The target is a HIRAN domain-containing protein from Flavobacteriaceae: MQRDYFLRFNIAGFSYYEGAIAFKKLQIGKKLNLKPEPKNVHDKHAVEIYFKTLKLGYIPRQDSRKIALLLKYGFDKFQARIQCINPEAHPEAQIEVILYLVEKKAV

The starting binder is an antibody Fv: VH: EVQLVQSGAEVKKPGSSVKVSCKASGYTFTRYSDHWVRQAPGQGLEWIGEINLNTLKTKYNQKFKDRATLTVDKSTSTAYMELSSLRSEDTAVYYCARLEPIPGGGITIVWGQGTLVTVSS VL: DIQMTQSPSSVSASVGDRVTITCKASQSIRDFLAWYQQKPGKSPKLLIYKANNLQSGVPSRFSDSGSGTDFTLTISSLQPEDFATYFCQQLTLYPLTFGGGTKVEIK

In silico complex, binder last:
Amino acid sequence: MQRDYFLRFNIAGFSYYEGAIAFKKLQIGKKLNLKPEPKNVHDKHAVEIYFKTLKLGYIPRQDSRKIALLLKYGFDKFQARIQCINPEAHPEAQIEVILYLVEKKAV
Amino acid sequence: EVQLVQSGAEVKKPGSSVKVSCKASGYTFTRYSDHWVRQAPGQGLEWIGEINLNTLKTKYNQKFKDRATLTVDKSTSTAYMELSSLRSEDTAVYYCARLEPIPGGGITIVWGQGTLVTVSS
Amino acid sequence: DIQMTQSPSSVSASVGDRVTITCKASQSIRDFLAWYQQKPGKSPKLLIYKANNLQSGVPSRFSDSGSGTDFTLTISSLQPEDFATYFCQQLTLYPLTFGGGTKVEIK
């Protein structure tokens, strides 16, 4: 499967949702799900990040608007995966996500 | 608006302990972390430690690990920092700072007013 | 521990001047840096968290730049209320260390 690097960021707010519950299950290369949150009163372009059913946090504001707009208009070529795990770092710097563009829908 | 109100100034003798409180007013959420920072007179800021109010996990600056204890009473929305074996160089203003995530990926940090702890003979 | 070296230690400036304060980390902190303003007898106030996140109510004359190890805070046109001490803090690795501060004084 061919994929191109698009974007890289750390999960914002990681320790304030279900990140602590998920932490032992997180591994480099694991898939993450992106969920737009258009009714978010603080940011209508907010995008949540999930591992399975566990909320890990948000895409940082500096990156979320363009991703949210693409998702809103039906773009389905994103594949988000864990790129780095830094257990000794502050929670805001613990989990780095890589966002790929893929040539065909992931299963 | 959240305000953090700290306990009043204290004068302590060397070798004793001090316990500073930090209470949120306005509202309370359990999704915060409390940081403790001190500032000696005319000096910069020094990070003491953090307690996550959601998980209750603590992290300490190694300089203070054996002397500082961070706790929380969730029923009163009050965080505490206890520093033992006080020395004159512990004379400082002690601040609590509450890190608050903003839904949508930002953060804010709210500071208490500070508590002067003076350690003298 | 990550050492944060802040320079200059003081700046003498006039209203309307452009003021630049630098903060250098002993190792990469990527973009996890906060800038604070502290007036005498008051607690610190958060100005900026990460390069593009000016806090609510902070005037647009404040900006920052940098990533990795070298960061700057810029005040584009100094106002009377900006005479204060400014601190940086890295939020990447425990302990969450501060810079030594920069006092901005009236010339």

The site spans target residues Asn10 to Tyr17, a loop around His42, the stretch from Tyr58 to Gln62, and a loop from Glu88 to Ala93. Initially, the heavy chain meets Ser15, Tyr16, Tyr17 and His42, and the light chain meets Asn10 and Ala89 to Ala93. Numbering is sequential along each chain. Binder residues are labelled heavy-chain or light-chain, and unlabelled three-letter names belong to the target. All structures and binding effects here are computed estimates that await experimental testing.

The first candidate makes heavy-chain E50Q and N54W in the starting baseline, where the glutamate grazes His90 and the asparagine lies beside Ser15, Tyr16 and Tyr17. In the presence of these edits, predicted binding appears diminished. No reliable pose emerges, so lost charge and added bulk are only possible explanations.

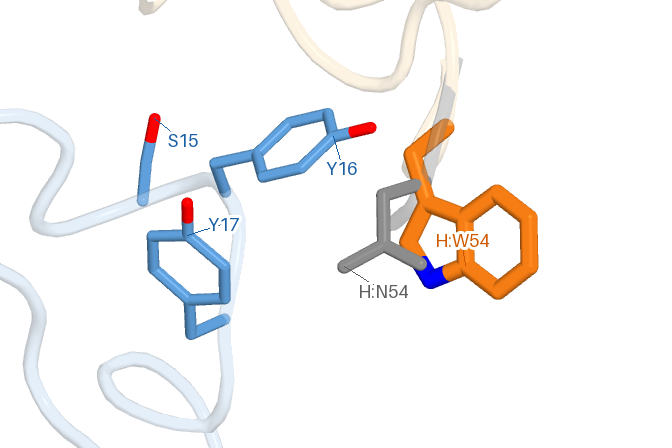
Heavy-chain N54W near Ser15, Tyr16 and Tyr17, with the old side chain gray, the new one orange and target residues blue. Each close-up shows one of several predicted models, with close polar atoms joined by dashes; the discussion ignores those that don't recur across predictions.

The next candidate combines heavy-chain P103S and G105A with light-chain Y94R. The proline rests against His42, the glycine skims Ala12, Tyr58 and Ile59, and the tyrosine covers Ala89, His90 and Pro91. This variant shows far poorer predicted binding. It cannot be placed with confidence, perhaps because it gives up both a loop-stiffening proline and an aromatic contact.

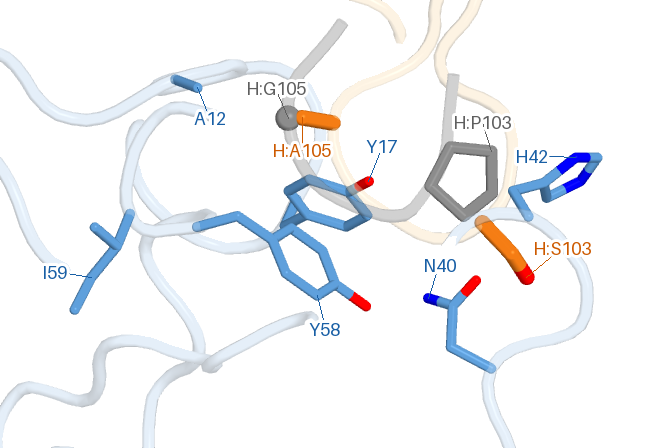
Heavy-chain P103S and G105A near Ala12, His42, Tyr58 and Ile59.

Heavy-chain R31D, P101F and G105S come next. The arginine hydrogen-bonds to the Tyr16 backbone and touches Tyr17, the proline meets Tyr16, and the glycine makes little contact. Following these edits, modelled binding is enhanced, and the candidate becomes the baseline. The phenylalanine spreads across Ala12, Gly13, Tyr17 and Tyr58, the serine hydrogen-bonds to Arg61, and the aspartate only brushes Tyr16. Heavy-chain Tyr32 gains a bond to the Ser15 backbone, while heavy-chain Ser33 loses its bond to Tyr16. Broader CDR-H3 contact may outweigh the losses, though no edit is isolated.

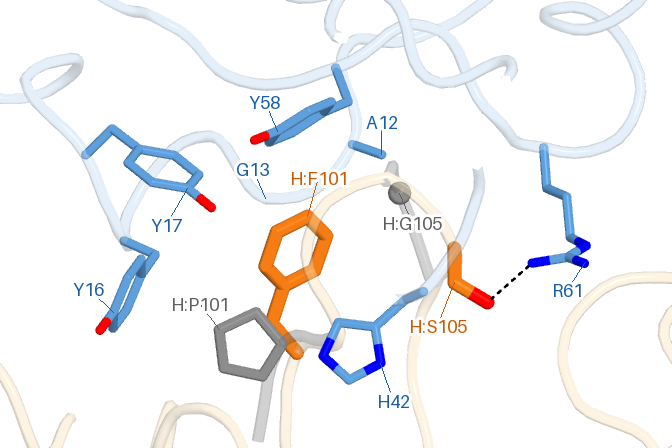
Heavy-chain P101F and G105S near Ala12, Gly13, Tyr17, Tyr58 and Arg61.

Heavy-chain F101I, I102K and S105G replace that phenylalanine, an isoleucine lying against His42, and the serine bonded to Arg61. If these edits are engineered in, the target is expected to find the binder a looser partner. The new isoleucine reaches Gly13 and Glu92, the lysine finds no stable contact, and the Arg61 bond disappears. Reduced nonpolar packing is a plausible cause, since a charged, flexible lysine buries less readily than isoleucine.

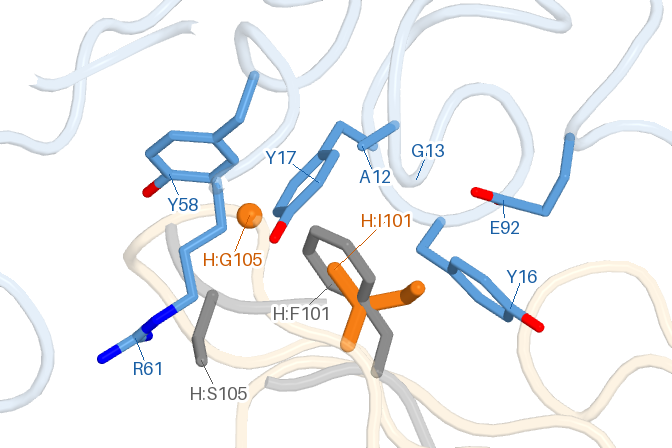
Heavy-chain F101I and S105G near Gly13, Tyr58, Arg61 and Glu92.

Another candidate joins heavy-chain I102M and G104S to light-chain L93F. The isoleucine touches His42, the leucine touches Ala89, and the glycine sits lightly among Asn40, Asp43, Ala46, Tyr58 and Arg61. Judged against the baseline, the set confers diminished predicted binding. Methionine and phenylalanine keep the old partners, while the serine meets Asp43 and Ala46 and pairs its backbone with that of Arg61. However, the hydrogen bonds from the heavy-chain Pro103 backbone to Asn40 and from heavy-chain Ser105 to Arg61 vanish, suggesting a displaced loop.

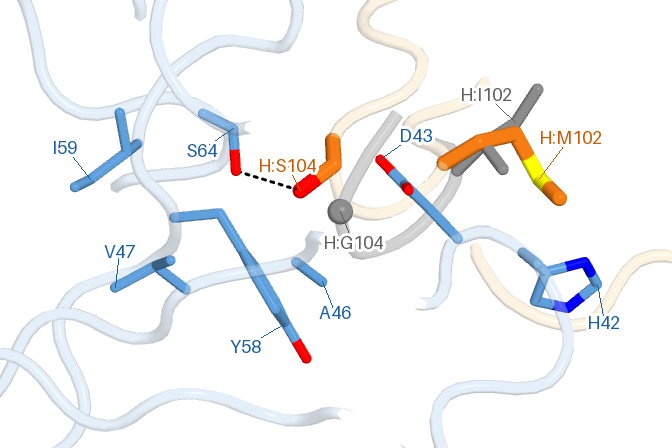
Heavy-chain G104S and I102M near His42, Asp43 and Ala46.

Heavy-chain G104L changes that lightly engaged glycine alone. In its presence, computed binding appears diminished. The leucine contacts Asp43, His45, Ala46 and Arg61 and makes the Arg61 backbone bond, yet the same two neighboring hydrogen bonds are lost. The loop probably needs glycine's small size or backbone freedom more than extra packing.

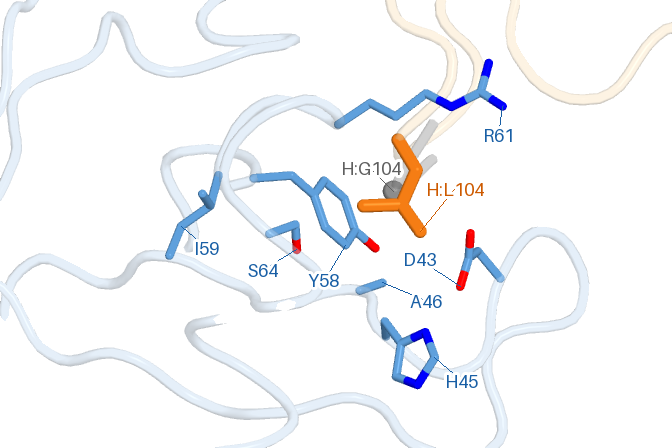
Heavy-chain G104L near Asp43, His45, Ala46 and Arg61.

Heavy-chain G104Y alters the same glycine, alongside light-chain F32L and Y94H. The phenylalanine lies across Asn10, Glu92 and Ala93, and the tyrosine against His90. This variant shows much poorer modelled binding. Without a dependable pose, crowding in CDR-H3 and reduced aromatic surface on the light chain both remain possible causes.

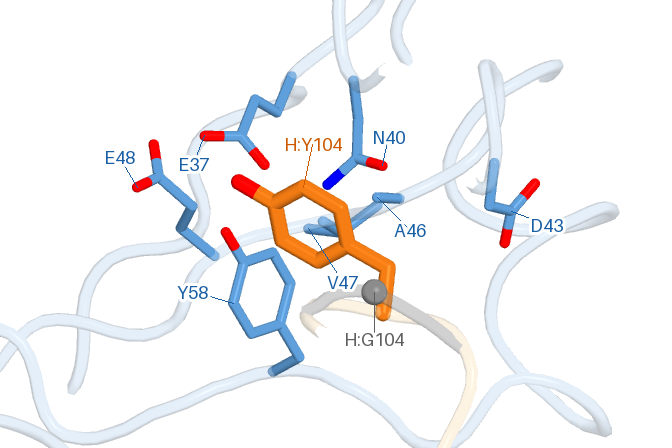
Heavy-chain G104Y, laid onto the earlier design's pose, near Asn40, Asp43, Ala46 and Tyr58.

Heavy-chain Y32V and S105E arrive with light-chain Y94G. Heavy-chain Tyr32 nestles among Gly13, Ser15, Tyr16 and Glu92, hydrogen-bonding to Ser15 and Glu92. The binder's serine bonds to Arg61, and light-chain Tyr94 touches His90. Following these edits, predicted binding is sharply reduced. No trustworthy pose results. Removing two contacting rings is probably costly, and valine cannot replace a hydroxyl's hydrogen bonds.

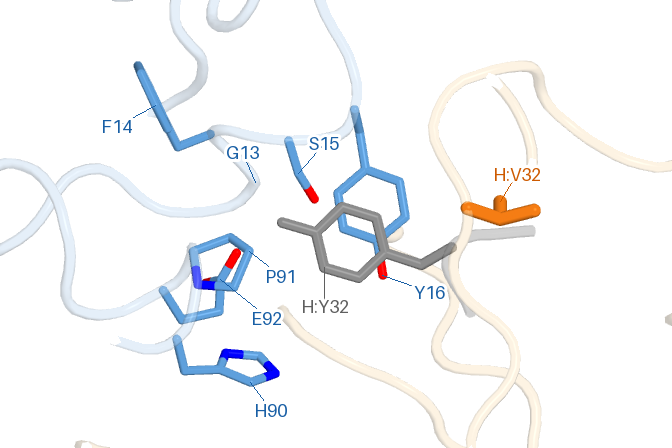
Heavy-chain Y32V near Gly13, Ser15, Tyr16 and Glu92.

Heavy-chain D31R returns arginine to a position where aspartate hardly reaches Tyr16. If it is engineered in, the target is expected to find the binder a tighter partner, and the edit joins the baseline. The arginine also only brushes Tyr16, so contacts do not explain the gain. Longer-range electrostatics may contribute.

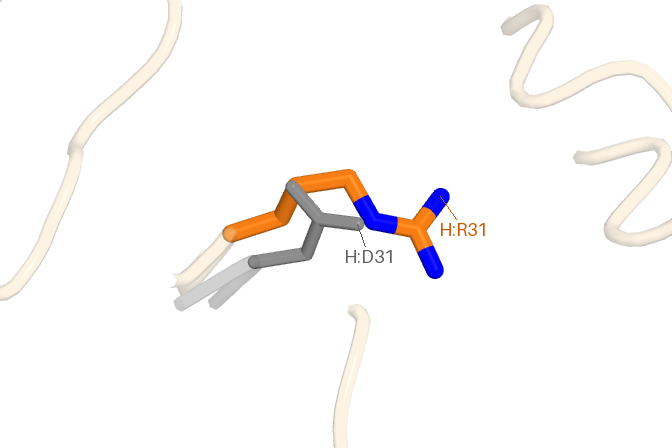
Heavy-chain D31R, with no target residue close enough to be drawn.

Heavy-chain G104D and light-chain L93I replace the glycine near Asp43 and the leucine against Ala89. Judged against the baseline, the pair confers weaker computed binding. The aspartate touches His42 and Asp43 and bonds to Arg61 through its backbone, while the isoleucine holds no lasting contact. Heavy-chain Pro103 again loses its Asn40 bond, consistent with a disturbed loop, and adjacent carboxylates may add repulsion.

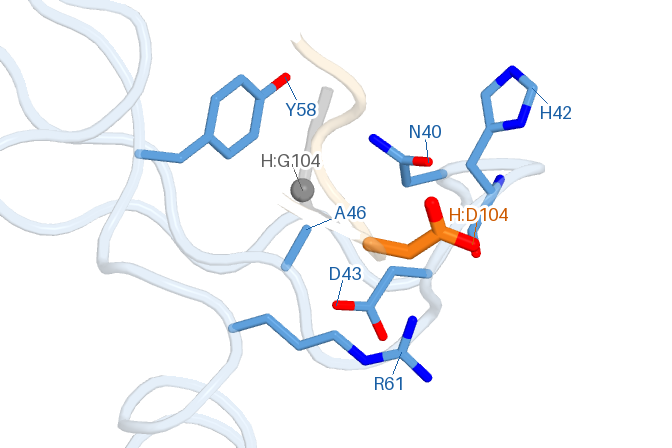
Heavy-chain G104D near Asn40, His42, Asp43 and Arg61.

Heavy-chain T55N and P103Y change a threonine at the edge of Ser15 and the proline that bonds to Asn40 and now leans on Tyr58. With both present, predicted binding appears diminished. The asparagine has no steady partner, and the tyrosine settles against His42. Proline's constraint on the loop may matter more than a larger ring.

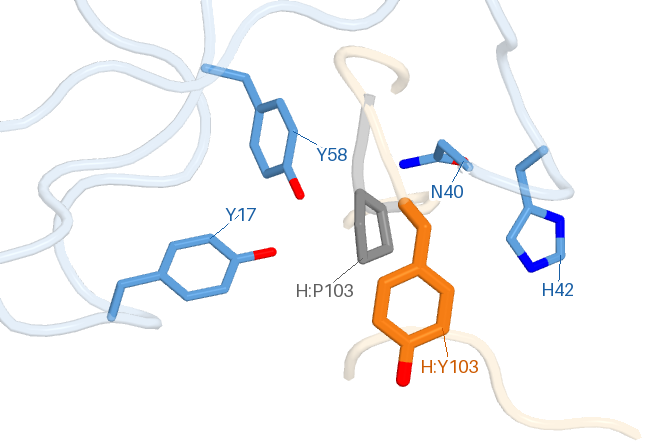
Heavy-chain P103Y near Tyr17, Asn40, His42 and Tyr58.

Light-chain Y94T and L96Y both lie by His90, which the tyrosine presses against and the leucine only grazes. This variant shows far poorer predicted binding. Its placement is uncertain, but the result suggests that a ring at light-chain position 96 cannot stand in for one at 94, or does not itself fit.

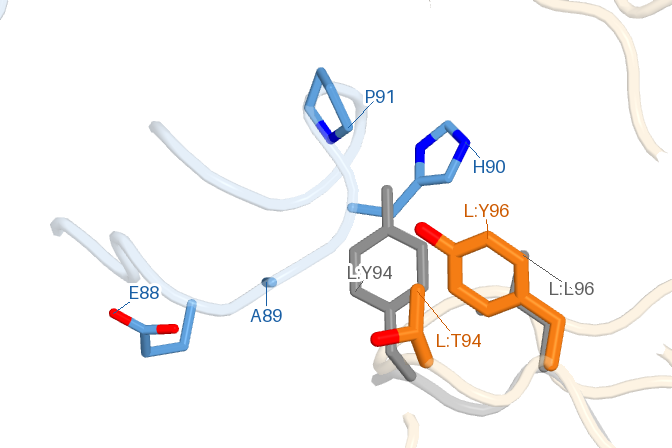
Light-chain Y94T and L96Y near Glu88, Ala89, His90 and Pro91.

Heavy-chain N52I and S105G remove an asparagine hydrogen-bonded to Ser15 and a serine bonded to Arg61 and the His42 backbone. Following these edits, modelled binding is enhanced, and both enter the baseline. The isoleucine meets Pro91, the glycine pairs backbone to backbone with Arg61, and heavy-chain Asn54 gains a bond to the Tyr16 backbone. Heavy-chain Tyr32 loses some hydrogen bonding, and heavy-chain Pro103 trades Tyr58 for His42. Nonpolar packing on Pro91 may help, as may keeping a link to Arg61, which the earlier S105G candidate lacks.

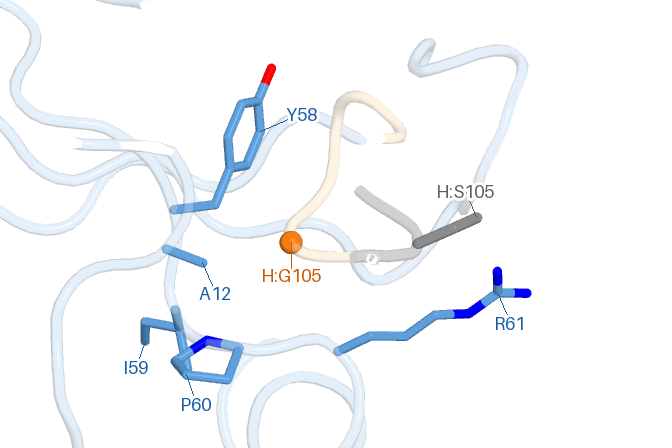
Heavy-chain S105G, with the old binder laid onto the new pose, near Ala12, Tyr58 and Arg61.

Heavy-chain I52F and F101V alter the isoleucine on Pro91 and the phenylalanine spanning Ala12, Gly13, Tyr16, Tyr17 and Tyr58. If both are engineered in, the target is expected to find the binder an essentially unchanged partner, so the baseline stays. The new phenylalanine keeps Pro91, and the valine keeps Tyr16 and Tyr17. Those contacts may suffice, or the edits may offset each other.

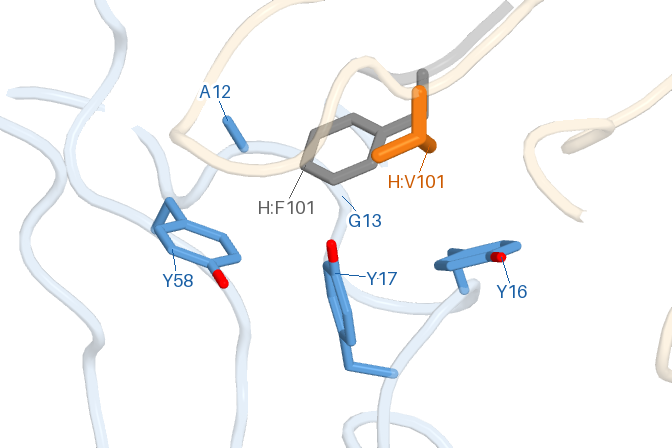
Heavy-chain F101V near Ala12, Gly13, Tyr16, Tyr17 and Tyr58.

Heavy-chain F101V then replaces the same broadly packed ring together with light-chain T92I and L93G. The threonine shares a backbone hydrogen bond with His90, and the leucine touches Ala89. Judged against the baseline, the set confers improved predicted binding and is carried forward. The valine again holds Tyr16 and Tyr17, the isoleucine preserves the His90 bond, and the glycine makes no steady contact. Heavy-chain Pro103 loses its Asn40 bond, which therefore seems dispensable. The contacts do not account for the gain, although CDR-L3 may sit more comfortably.

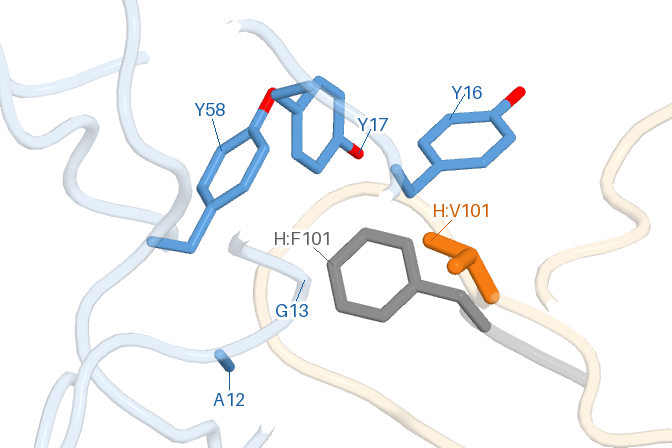
Heavy-chain F101V beside Tyr16 and Tyr17, with Ala12, Gly13 and Tyr58 also drawn.

This candidate is the best overall and is predicted to bind far better than the start, with a confidently modelled interface. Its net edits are heavy-chain N52I and P101V and light-chain T92I and L93G: VH: EVQLVQSGAEVKKPGSSVKVSCKASGYTFTRYSDHWVRQAPGQGLEWIGEIILNTLKTKYNQKFKDRATLTVDKSTSTAYMELSSLRSEDTAVYYCARLEVIPGGGITIVWGQGTLVTVSS VL: DIQMTQSPSSVSASVGDRVTITCKASQSIRDFLAWYQQKPGKSPKLLIYKANNLQSGVPSRFSDSGSGTDFTLTISSLQPEDFATYFCQQLIGYPLTFGGGTKVEIK

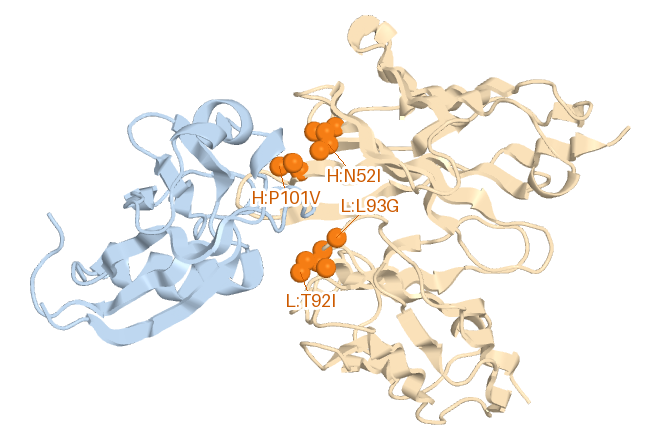
The final complex, with the target pale blue, the binder pale orange and side chains that differ from the start as orange spheres.

The predictions favor aromatic side chains at heavy-chain Tyr32, between Ser15 and Glu92, at light-chain Phe32, over Asn10, Glu92 and Ala93, and at light-chain Tyr94, against Ala89 and His90. Every candidate that replaces light-chain Tyr94 fares far worse, though always with other edits.

Around these rings, they favor nonpolar heavy-chain residues: position 52 against Pro91, position 101 against Tyr16 and Tyr17, where valine is enough, and the isoleucine and proline at 102 and 103 against His42. The best model's polar contacts join heavy-chain Glu50 to His90, heavy-chain Asn54 to the Ser15 and Tyr16 backbone, light-chain Arg30 to Glu96 by a salt bridge, and light-chain Asp31 and light-chain Asn53 to Gln62. Heavy-chain Gly105 and light-chain Ile92 hold Arg61 and His90 through backbone bonds, which need no polar side chain.

The predictions disfavor removing the three rings or replacing heavy-chain Pro103, and they consistently prefer glycine at heavy-chain position 104, where every replacement tried accompanies weaker computed binding, even when it adds contacts.